User: The target is a Roadblock/LAMTOR2 domain-containing protein from Streptomyces.

Target sequence: MLAQNPGALVICDFLIGQEDVVVHTVATRERQAINPLAPAIQQQAGLDLEALSAYLKQAGEAGAGKPVVTASGNVAAVRLKLEGKGDAFLVVAVGDRPGAQDSARVSALAKALASQVR

Starting minibinder: GKLKITISLKDDPSYKKEIEKDKKDIDKDVVFKENYPIKPPSGDLDFNVSIELFNLKDDTFSLYQLPNIGGFSLELKIIFEAN

This is the structural model for those sequences.
Amino acid sequence: MLAQNPGALVICDFLIGQEDVVVHTVATRERQAINPLAPAIQQQAGLDLEALSAYLKQAGEAGAGKPVVTASGNVAAVRLKLEGKGDAFLVVAVGDRPGAQDSARVSALAKALASQVR
Amino acid sequence: GKLKITISLKDDPSYKKEIEKDKKDIDKDVVFKENYPIKPPSGDLDFNVSIELFNLKDDTFSLYQLPNIGGFSLELKIIFEAN
Repeated sequence: MLAQNPGALVICDFLIGQEDVVVHTVATRERQAINPLAPAIQQQAGLDLEALSAYLKQAGEAGAGKPVVTASGNVAAVRLKLEGKGDAFLVVAVGDRPGAQDSARVSALAKALASQVR
Repeated sequence: GKLKITISLKDDPSYKKEIEKDKKDIDKDVVFKENYPIKPPSGDLDFNVSIELFNLKDDTFSLYQLPNIGGFSLELKIIFEAN
């Protein structure tokens, strides 16, 4: 039997002007902290299962502090380097529809937000 | 044991929320939600914070500073005390 992976998920919703920004931050004791975020990523980026699976692998293989933006351009995931044991991820979603955002802007936002979590 | 959650704003020292729950009462996904508009001149910023804890054991999680947008740093400290 696989052991359960203890963790904490914090969701911050911001409404800035007319734009929704949702930030998921997860920390787990074991590897693959991005896995609890998969449903949110899928919904927010509008991914089918194949695209979701490929994205999770790409984001999970990227180095800490290096955002990976969905093809939709509106969602970015970035592994965090926190003190202590375990794994951590941050996912930012901007807006409620794919293609509404500059992917470079969303990537920069994810990187900036990741630098604030400790 | 007990779960203690402290939520504060770095840029508004008058805002602080403390939540305490017995370990045996922790079986829910949502612990805290809050709206906080930013005072002028920085404009209005509404935010909600949802906290989900899962598969907890006698572990302690500390997230000292969470992402901020709009000029506020949100400080969240989550401590699980086993005694």

Model: Every structure and every effect on binding described here comes from computation rather than experiment.

User: What happens to affinity for the target when Gln65→Asp is introduced into the binder?

Model: Predicted affinity falls sharply. Gln65, on binder strand 5, only grazes the target's Gln116, Val117 and Arg118. A shorter, charged side chain may be poorly tolerated there, but the variant cannot be placed reliably enough to tell.

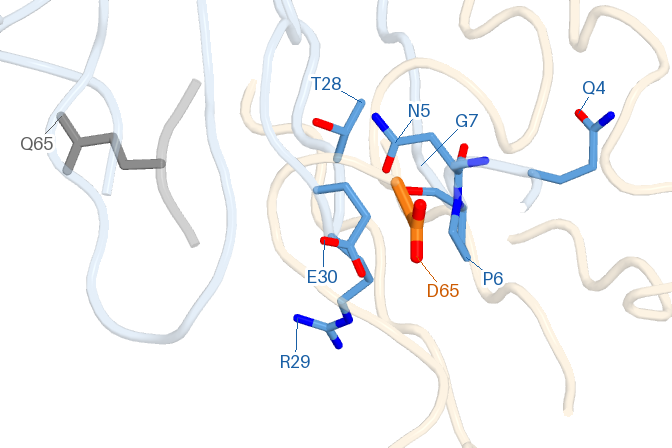
Gln65→Asp overlaid on the earlier pose, with the old side chain gray, the new one orange and target residues, including Pro6 and Arg29, blue. Only one of the repeated predictions is pictured each time, with dashes for its possible hydrogen bonds; some don't hold up in repeat predictions, and the text doesn't count them.

User: Any binding penalty from Phe47→His?

Model: None is predicted, and no bonus either. On binder strand 4, either ring rests against target Phe14, suggesting that histidine can stand in, although binder Leu45 and Ile51 lose some packing. The working design keeps phenylalanine.

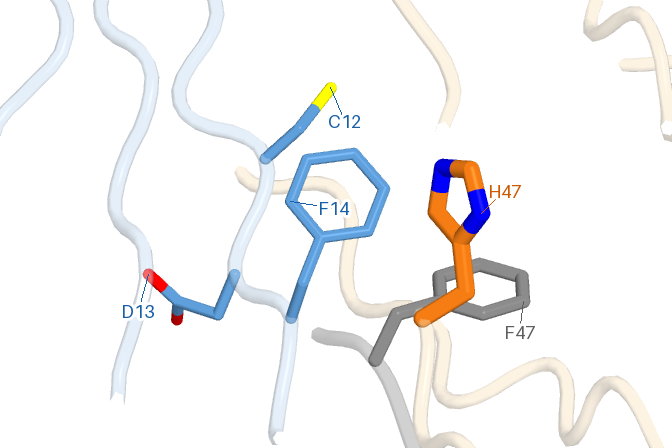
Phe47→His with target Cys12, Asp13 and Phe14.

User: I'm thinking about Ile51→Leu for the binder. Worth it?

Model: Not for binding; essentially no change is expected. Isoleucine on strand 4 sits against target Val10, which leucine hardly reaches. Binder Pro67 also loses some packing, while binder Val49 gains contact with target Cys12, perhaps compensating.

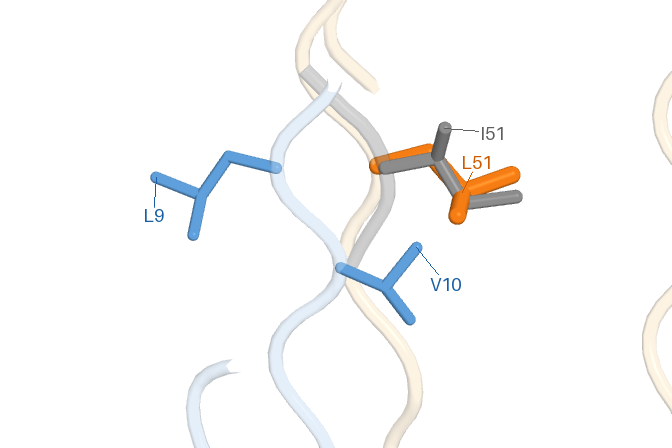
Ile51→Leu with target Leu9 and Val10.

User: What happens to affinity with Phe47→Leu/Val49→Ile/Asp59→Glu?

Model: Predicted affinity falls. In the working design, strand 4 sets Phe47 against target Phe14 and Val49 near target Cys12, while the loop residue Asp59 forms a salt bridge with target Arg29. The variant's position is uncertain, and no single change can be blamed.

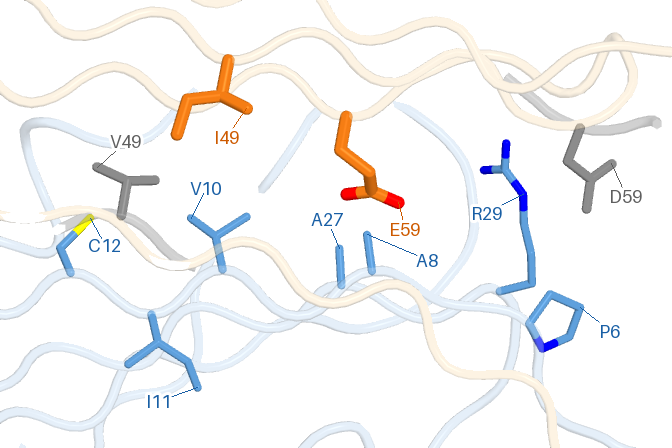
Asp59→Glu/Val49→Ile overlaid on the earlier pose, with target Val10, Cys12 and Arg29.

User: Any binding penalty from Asn48→Lys?

Model: Neither a penalty nor a bonus is predicted. Both residues make a backbone hydrogen bond from strand 4 to target Asp13. That bond needs no particular side chain, and lysine gains no salt bridge despite the nearby acid.

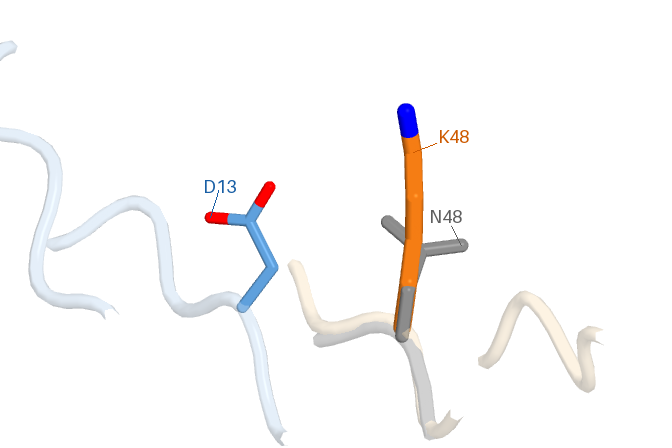
Asn48→Lys with target Asp13.

User: Would Asp46→Arg/Glu52→Gln/Leu53→Met be worth it?

Model: Not for binding, which is expected to stay about level. These strand 4 positions keep their respective contacts with target Leu15, Leu9 and Ala8, including the backbone hydrogen bonds. Arginine adds packing against target Leu15, and binder Leu74 meets target Phe14, but binder Leu45 and Pro67 lose contacts. The starting sequence remains the working design.

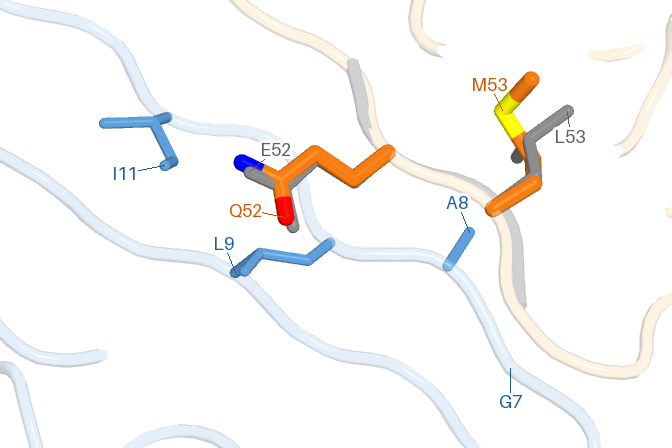
Glu52→Gln/Leu53→Met with target Gly7, Ala8, Leu9 and Ile11.

User: What happens to affinity when Asp46→Tyr/Val49→Ile/Leu76→Ile is introduced?

Model: Predicted affinity rises, and all three changes enter the working design. On strand 4, Tyr46 keeps the backbone bond to target Leu15 and also lies against that residue, while the larger Ile49 reaches target Cys12. On strand 6, Ile76 has less contact with target Val10 than leucine does. Elsewhere, binder Asn55 and Gln65 gain hydrogen bonds to target Leu2 and Thr25, respectively.

Better nonpolar coverage of the target strand may help, but the credit cannot be divided. Val49→Ile also appears in an earlier losing combination, and Arg46 touches the same target leucine in a neutral one.

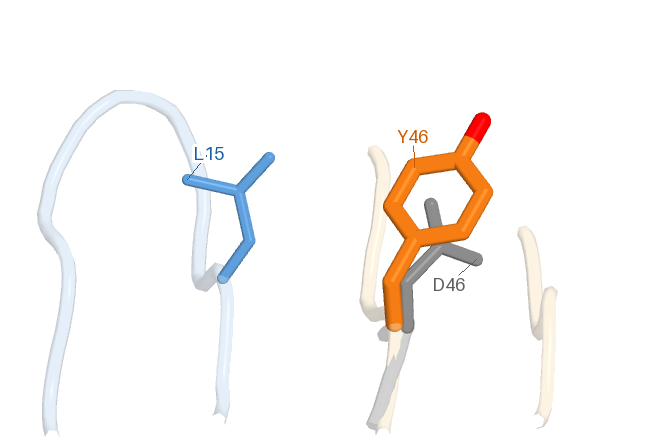
Asp46→Tyr with target Leu15.

User: Any binding penalty from Thr60→Asp?

Model: Yes, a large predicted penalty. This binder loop residue hydrogen-bonds to target Arg29 through its backbone. An acid near arginine might look attractive, yet the variant has no dependable bound arrangement. A second negative charge beside binder Asp59 could disturb the loop, though the contacts don't establish that.

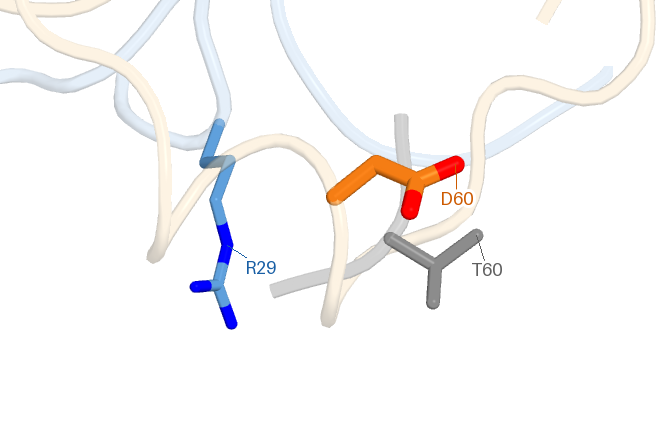
Thr60→Asp with target Arg29.

User: I'm thinking about Ile76→Asn. Worth it?

Model: Probably not; binding is predicted to fall steeply. Ile76 on strand 6 only brushes target Val10 and Cys12, so there is little direct contact to lose. The variant's placement is unresolved, but a polar amide may unsettle a nonpolar region that supports the binder's sheet.

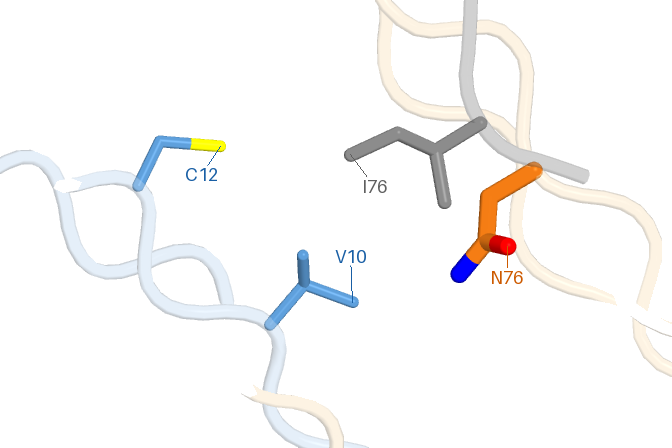
Ile76→Asn with target Val10 and Cys12.

User: What does Phe54→His do to affinity?

Model: Predicted affinity holds steady. At the end of strand 4, histidine gives up phenylalanine's packing against target Asn5 through Ala8 and Thr28, but retains the backbone bond to target Gly7. Strand pairing may matter more here than the ring's contacts. The working design keeps Phe54.

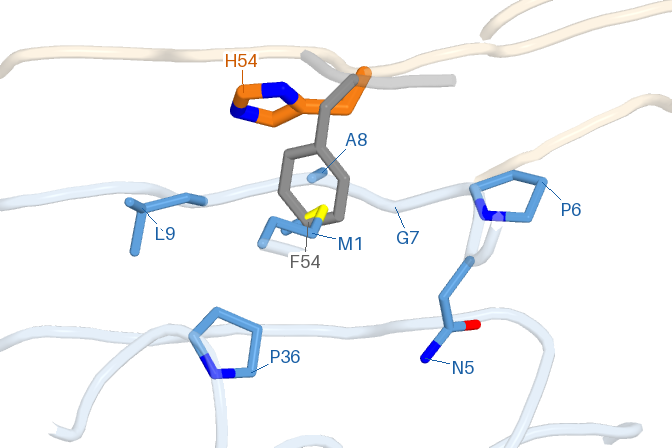
Phe54→His with target Asn5, Pro6, Gly7 and Ala8.

User: Any binding penalty from Ile49→Trp/Asp59→Gln/Ser62→His?

Model: Yes, a penalty is predicted. Tryptophan makes less contact with target Cys12 than isoleucine does, perhaps because it is too bulky to settle there. Gln59 replaces the salt bridge to target Arg29 with a hydrogen bond and also touches target Pro6. Position 62, on strand 5, has no lasting target contact either way. Binder Leu66 also loses its backbone bond to target Gln116, so several losses could contribute.

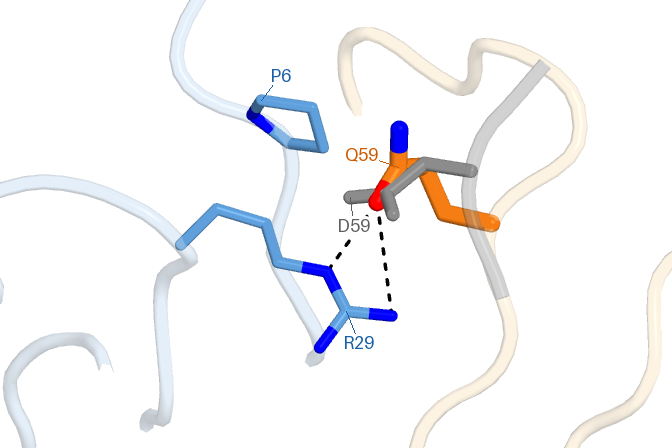
Asp59→Gln with target Pro6 and Arg29.

User: Is Asp44→Ser/Phe47→Pro/Phe61→Leu worth making?

Model: Probably not; a large drop in binding is predicted. Beforehand, the binder's loop residue Asp44 pairs its backbone with target Gly17, Phe47 meets target Phe14, and Phe61 on strand 5 covers target Ala8 and Ala27. No trustworthy complex emerges afterward. Proline is a plausible suspect because it lacks a backbone NH and tends to distort strands, but this trial doesn't isolate it.

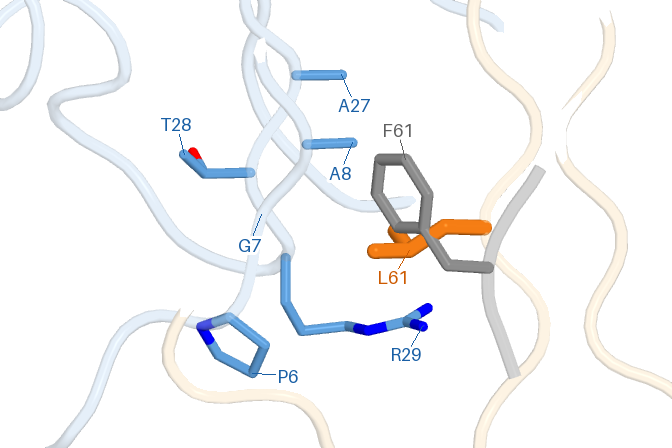
Phe61→Leu with target Gly7, Ala8, Ala27 and Arg29.

User: What happens to affinity with Tyr64→Ser/Gln65→Leu/Ile69→Glu?

Model: Predicted affinity falls sharply. All three sit on strand 5, where Tyr64 lies against target Arg118, Gln65 hydrogen-bonds to target Thr25, and Ile69 contacts target Phe14, Ile16 and Leu113. The new contacts are uncertain. Removing a ring, losing a hydrogen-bonding amide and bringing charge to a hydrophobic patch could each be costly.

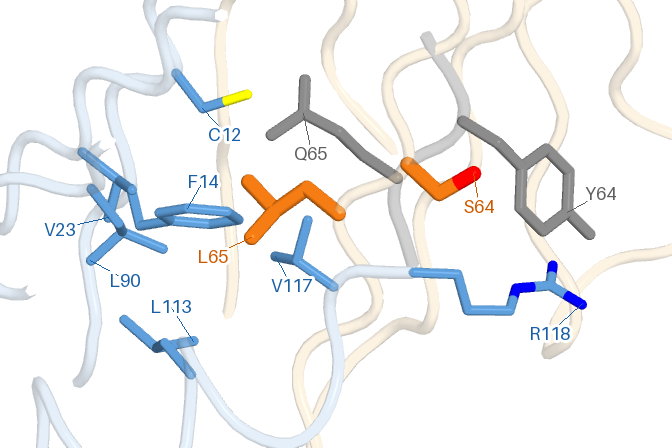
Gln65→Leu/Tyr64→Ser with target residues including Val23, Val117 and Arg118.

User: Any binding penalty from Pro67→Phe?

Model: None; it's a large predicted bonus, and Phe67 joins the working design. Proline on strand 5 only skims target Leu113 and Gln116. Phenylalanine presses against both, along with target Cys12, Phe14, Val23, Leu90 and Val117. The ring appears to fill a mostly hydrophobic pocket between the target's sheet and helix, and replacing proline may also suit the strand's backbone. As the only change, it earns the credit.

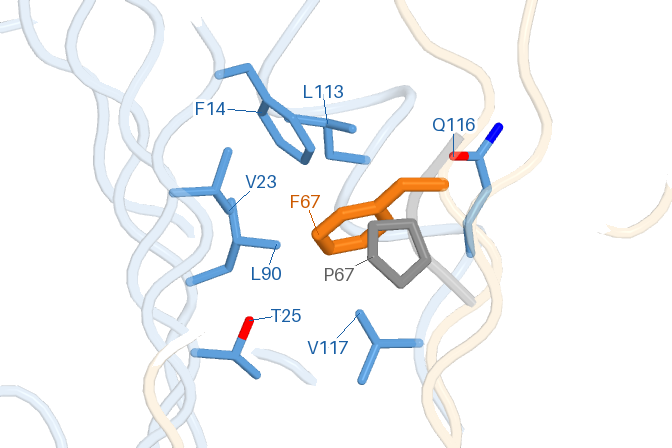
Pro67→Phe with target Phe14, Val23, Leu90, Leu113 and Val117.

User: I'm thinking about Lys28→Ser/Phe61→Leu/Ile76→Val. Worth it?

Model: Probably, yes. A gain in binding is predicted, and the working design takes all three. Binder position 28 is in a loop with no persistent target contact. Leu61 stays against target Gly7 and Ala8 but loses target Ala27, while Val76 remains nonpolar and just grazes target Val10. These contacts don't explain the gain. The result does suggest that Leu61 need not be the cause of the earlier drop alongside Ser44 and Pro47.

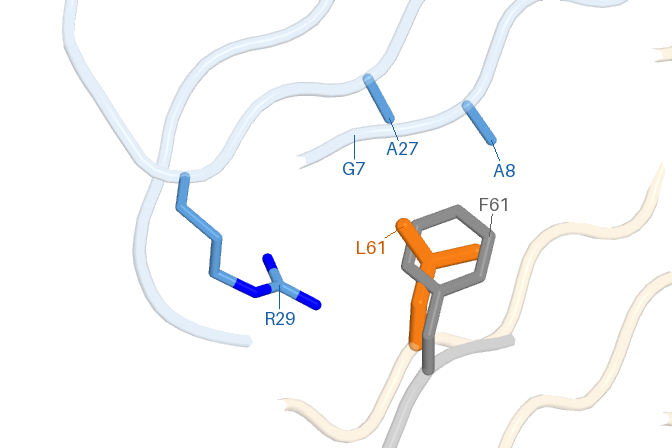
Phe61→Leu with target Gly7, Ala8, Ala27 and Arg29.

User: What happens to affinity when Lys39→Ile is introduced?

Model: Predicted affinity falls a long way. Lys39 lies in a binder loop without a stable target contact, and the variant cannot be positioned with confidence. The interface offers no explanation, though an effect on the binder's own shape is possible.

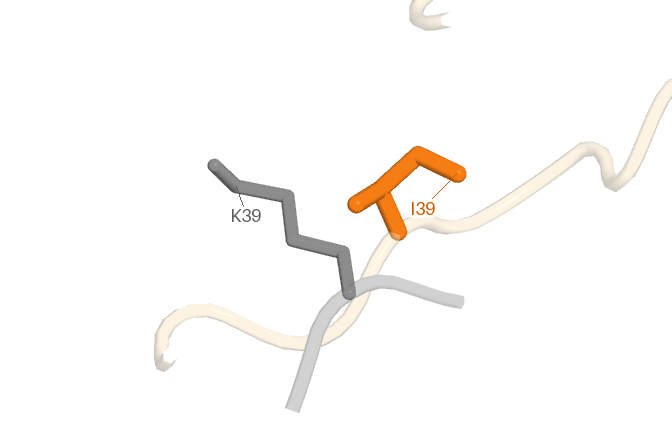
Lys39→Ile overlaid on the earlier pose, with no target residue near enough to show.

User: Any binding penalty from Phe80→Tyr?

Model: Yes, a heavy one is predicted. Neither ring at this strand 6 position consistently touches the target. However, binder Asp44 loses its backbone bond to target Gly17, and binder Leu56 and Leu61 lose contact with target Pro6 and Gly7, respectively. The added hydroxyl may disturb the binder's internal packing and shift the interface indirectly.

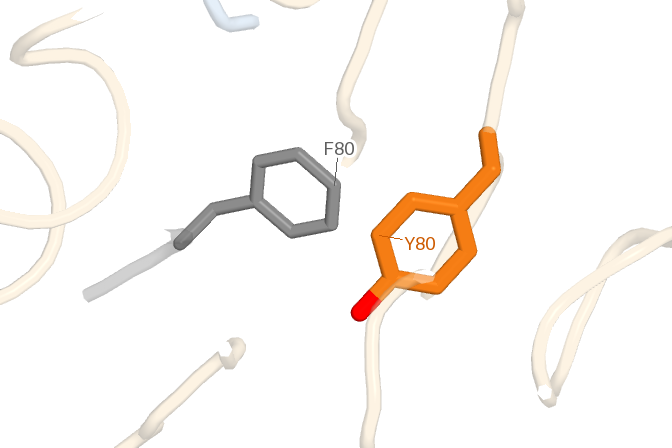
Phe80→Tyr with the old binder overlaid on the new pose and no target residue near enough to show.

User: Would Ile5→Val/Asp44→Ser/Glu52→Lys be worth it?

Model: Probably not; binding is predicted to fall. Binder position 5, on strand 1, has no regular target contact before or after. Ser44 loses the backbone bond to target Gly17, whereas Lys52 keeps its bond to target Leu9 and adds packing there. Strand 5 gains some contacts, but its Phe67 loses target Leu90. Frayed strand pairing or a looser pocket fit could contribute, with no one change singled out.

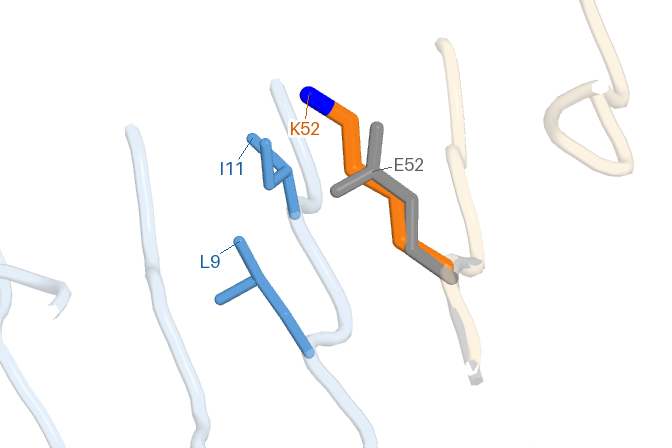
Glu52→Lys with target Leu9 and Ile11.

User: What happens to affinity with Glu52→Lys/Leu61→Phe/Leu66→Ile?

Model: Predicted affinity falls. Lys52 again bonds to and rests against target Leu9, and Ile66 on strand 5 keeps the backbone bond to target Gln116. Phe61 trades target Gly7 for Ala27 and Arg29 while retaining Ala8. Nothing here clearly accounts for the decline. Lys52 appears in two losing combinations, but never alone.

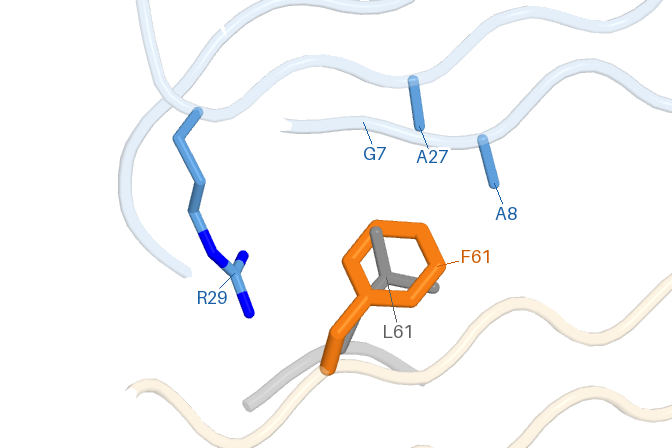
Leu61→Phe with target Gly7, Ala8, Ala27 and Arg29.

User: Which design comes out best overall, and what does this target want from a binder?

Model: The best carries Lys28→Ser/Asp46→Tyr/Val49→Ile/Phe61→Leu/Pro67→Phe/Leu76→Val. It is predicted to bind far better than the start, with a confidently modelled interface.

Final sequence: GKLKITISLKDDPSYKKEIEKDKKDIDSDVVFKENYPIKPPSGDLYFNISIELFNLKDDTLSLYQLFNIGGFSLEVKIIFEAN

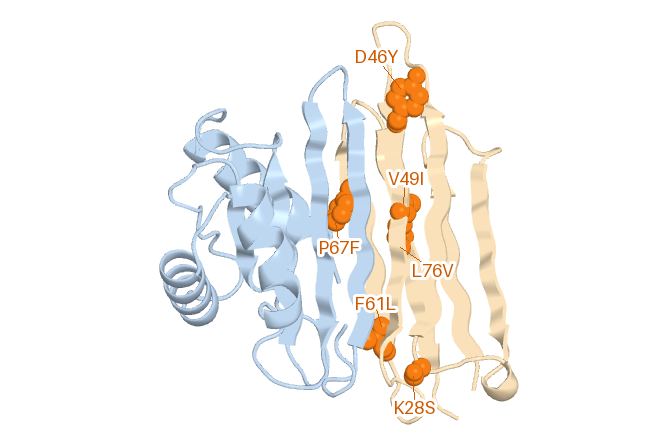
The final complex, with the target pale blue, the binder pale orange and side chains that differ from the start as orange spheres.

The predictions favor a binder that pairs its backbone along the target's Gly7 to Gly17 stretch, through binder positions 44, 46, 48, 50, 52 and 54, and with the target's C-terminal end through positions 64 and 66. Several of these, notably 48 and 54, tolerate a different side chain.

The clearest predicted gain comes from phenylalanine at binder position 67, in the pocket lined by target Phe14, Val23, Leu90 and Leu113. Around it, the favored design has a ring at 47 and medium-sized aliphatic side chains at 49, 51 and 69. Tyr46, Ile49, Leu61 and Val76 are supported only as parts of combinations. Binder Asp59 and Gln65 supply polar partners for target Arg29 and Thr25.

The predictions argue against aspartate at binder position 60 or 65 and asparagine at 76. Less certainly, because they come with other changes, they disfavor proline at 47, tryptophan at 49 and glutamate at 69. They also favor keeping binder Lys39 and Phe80, even though neither steadily touches the target.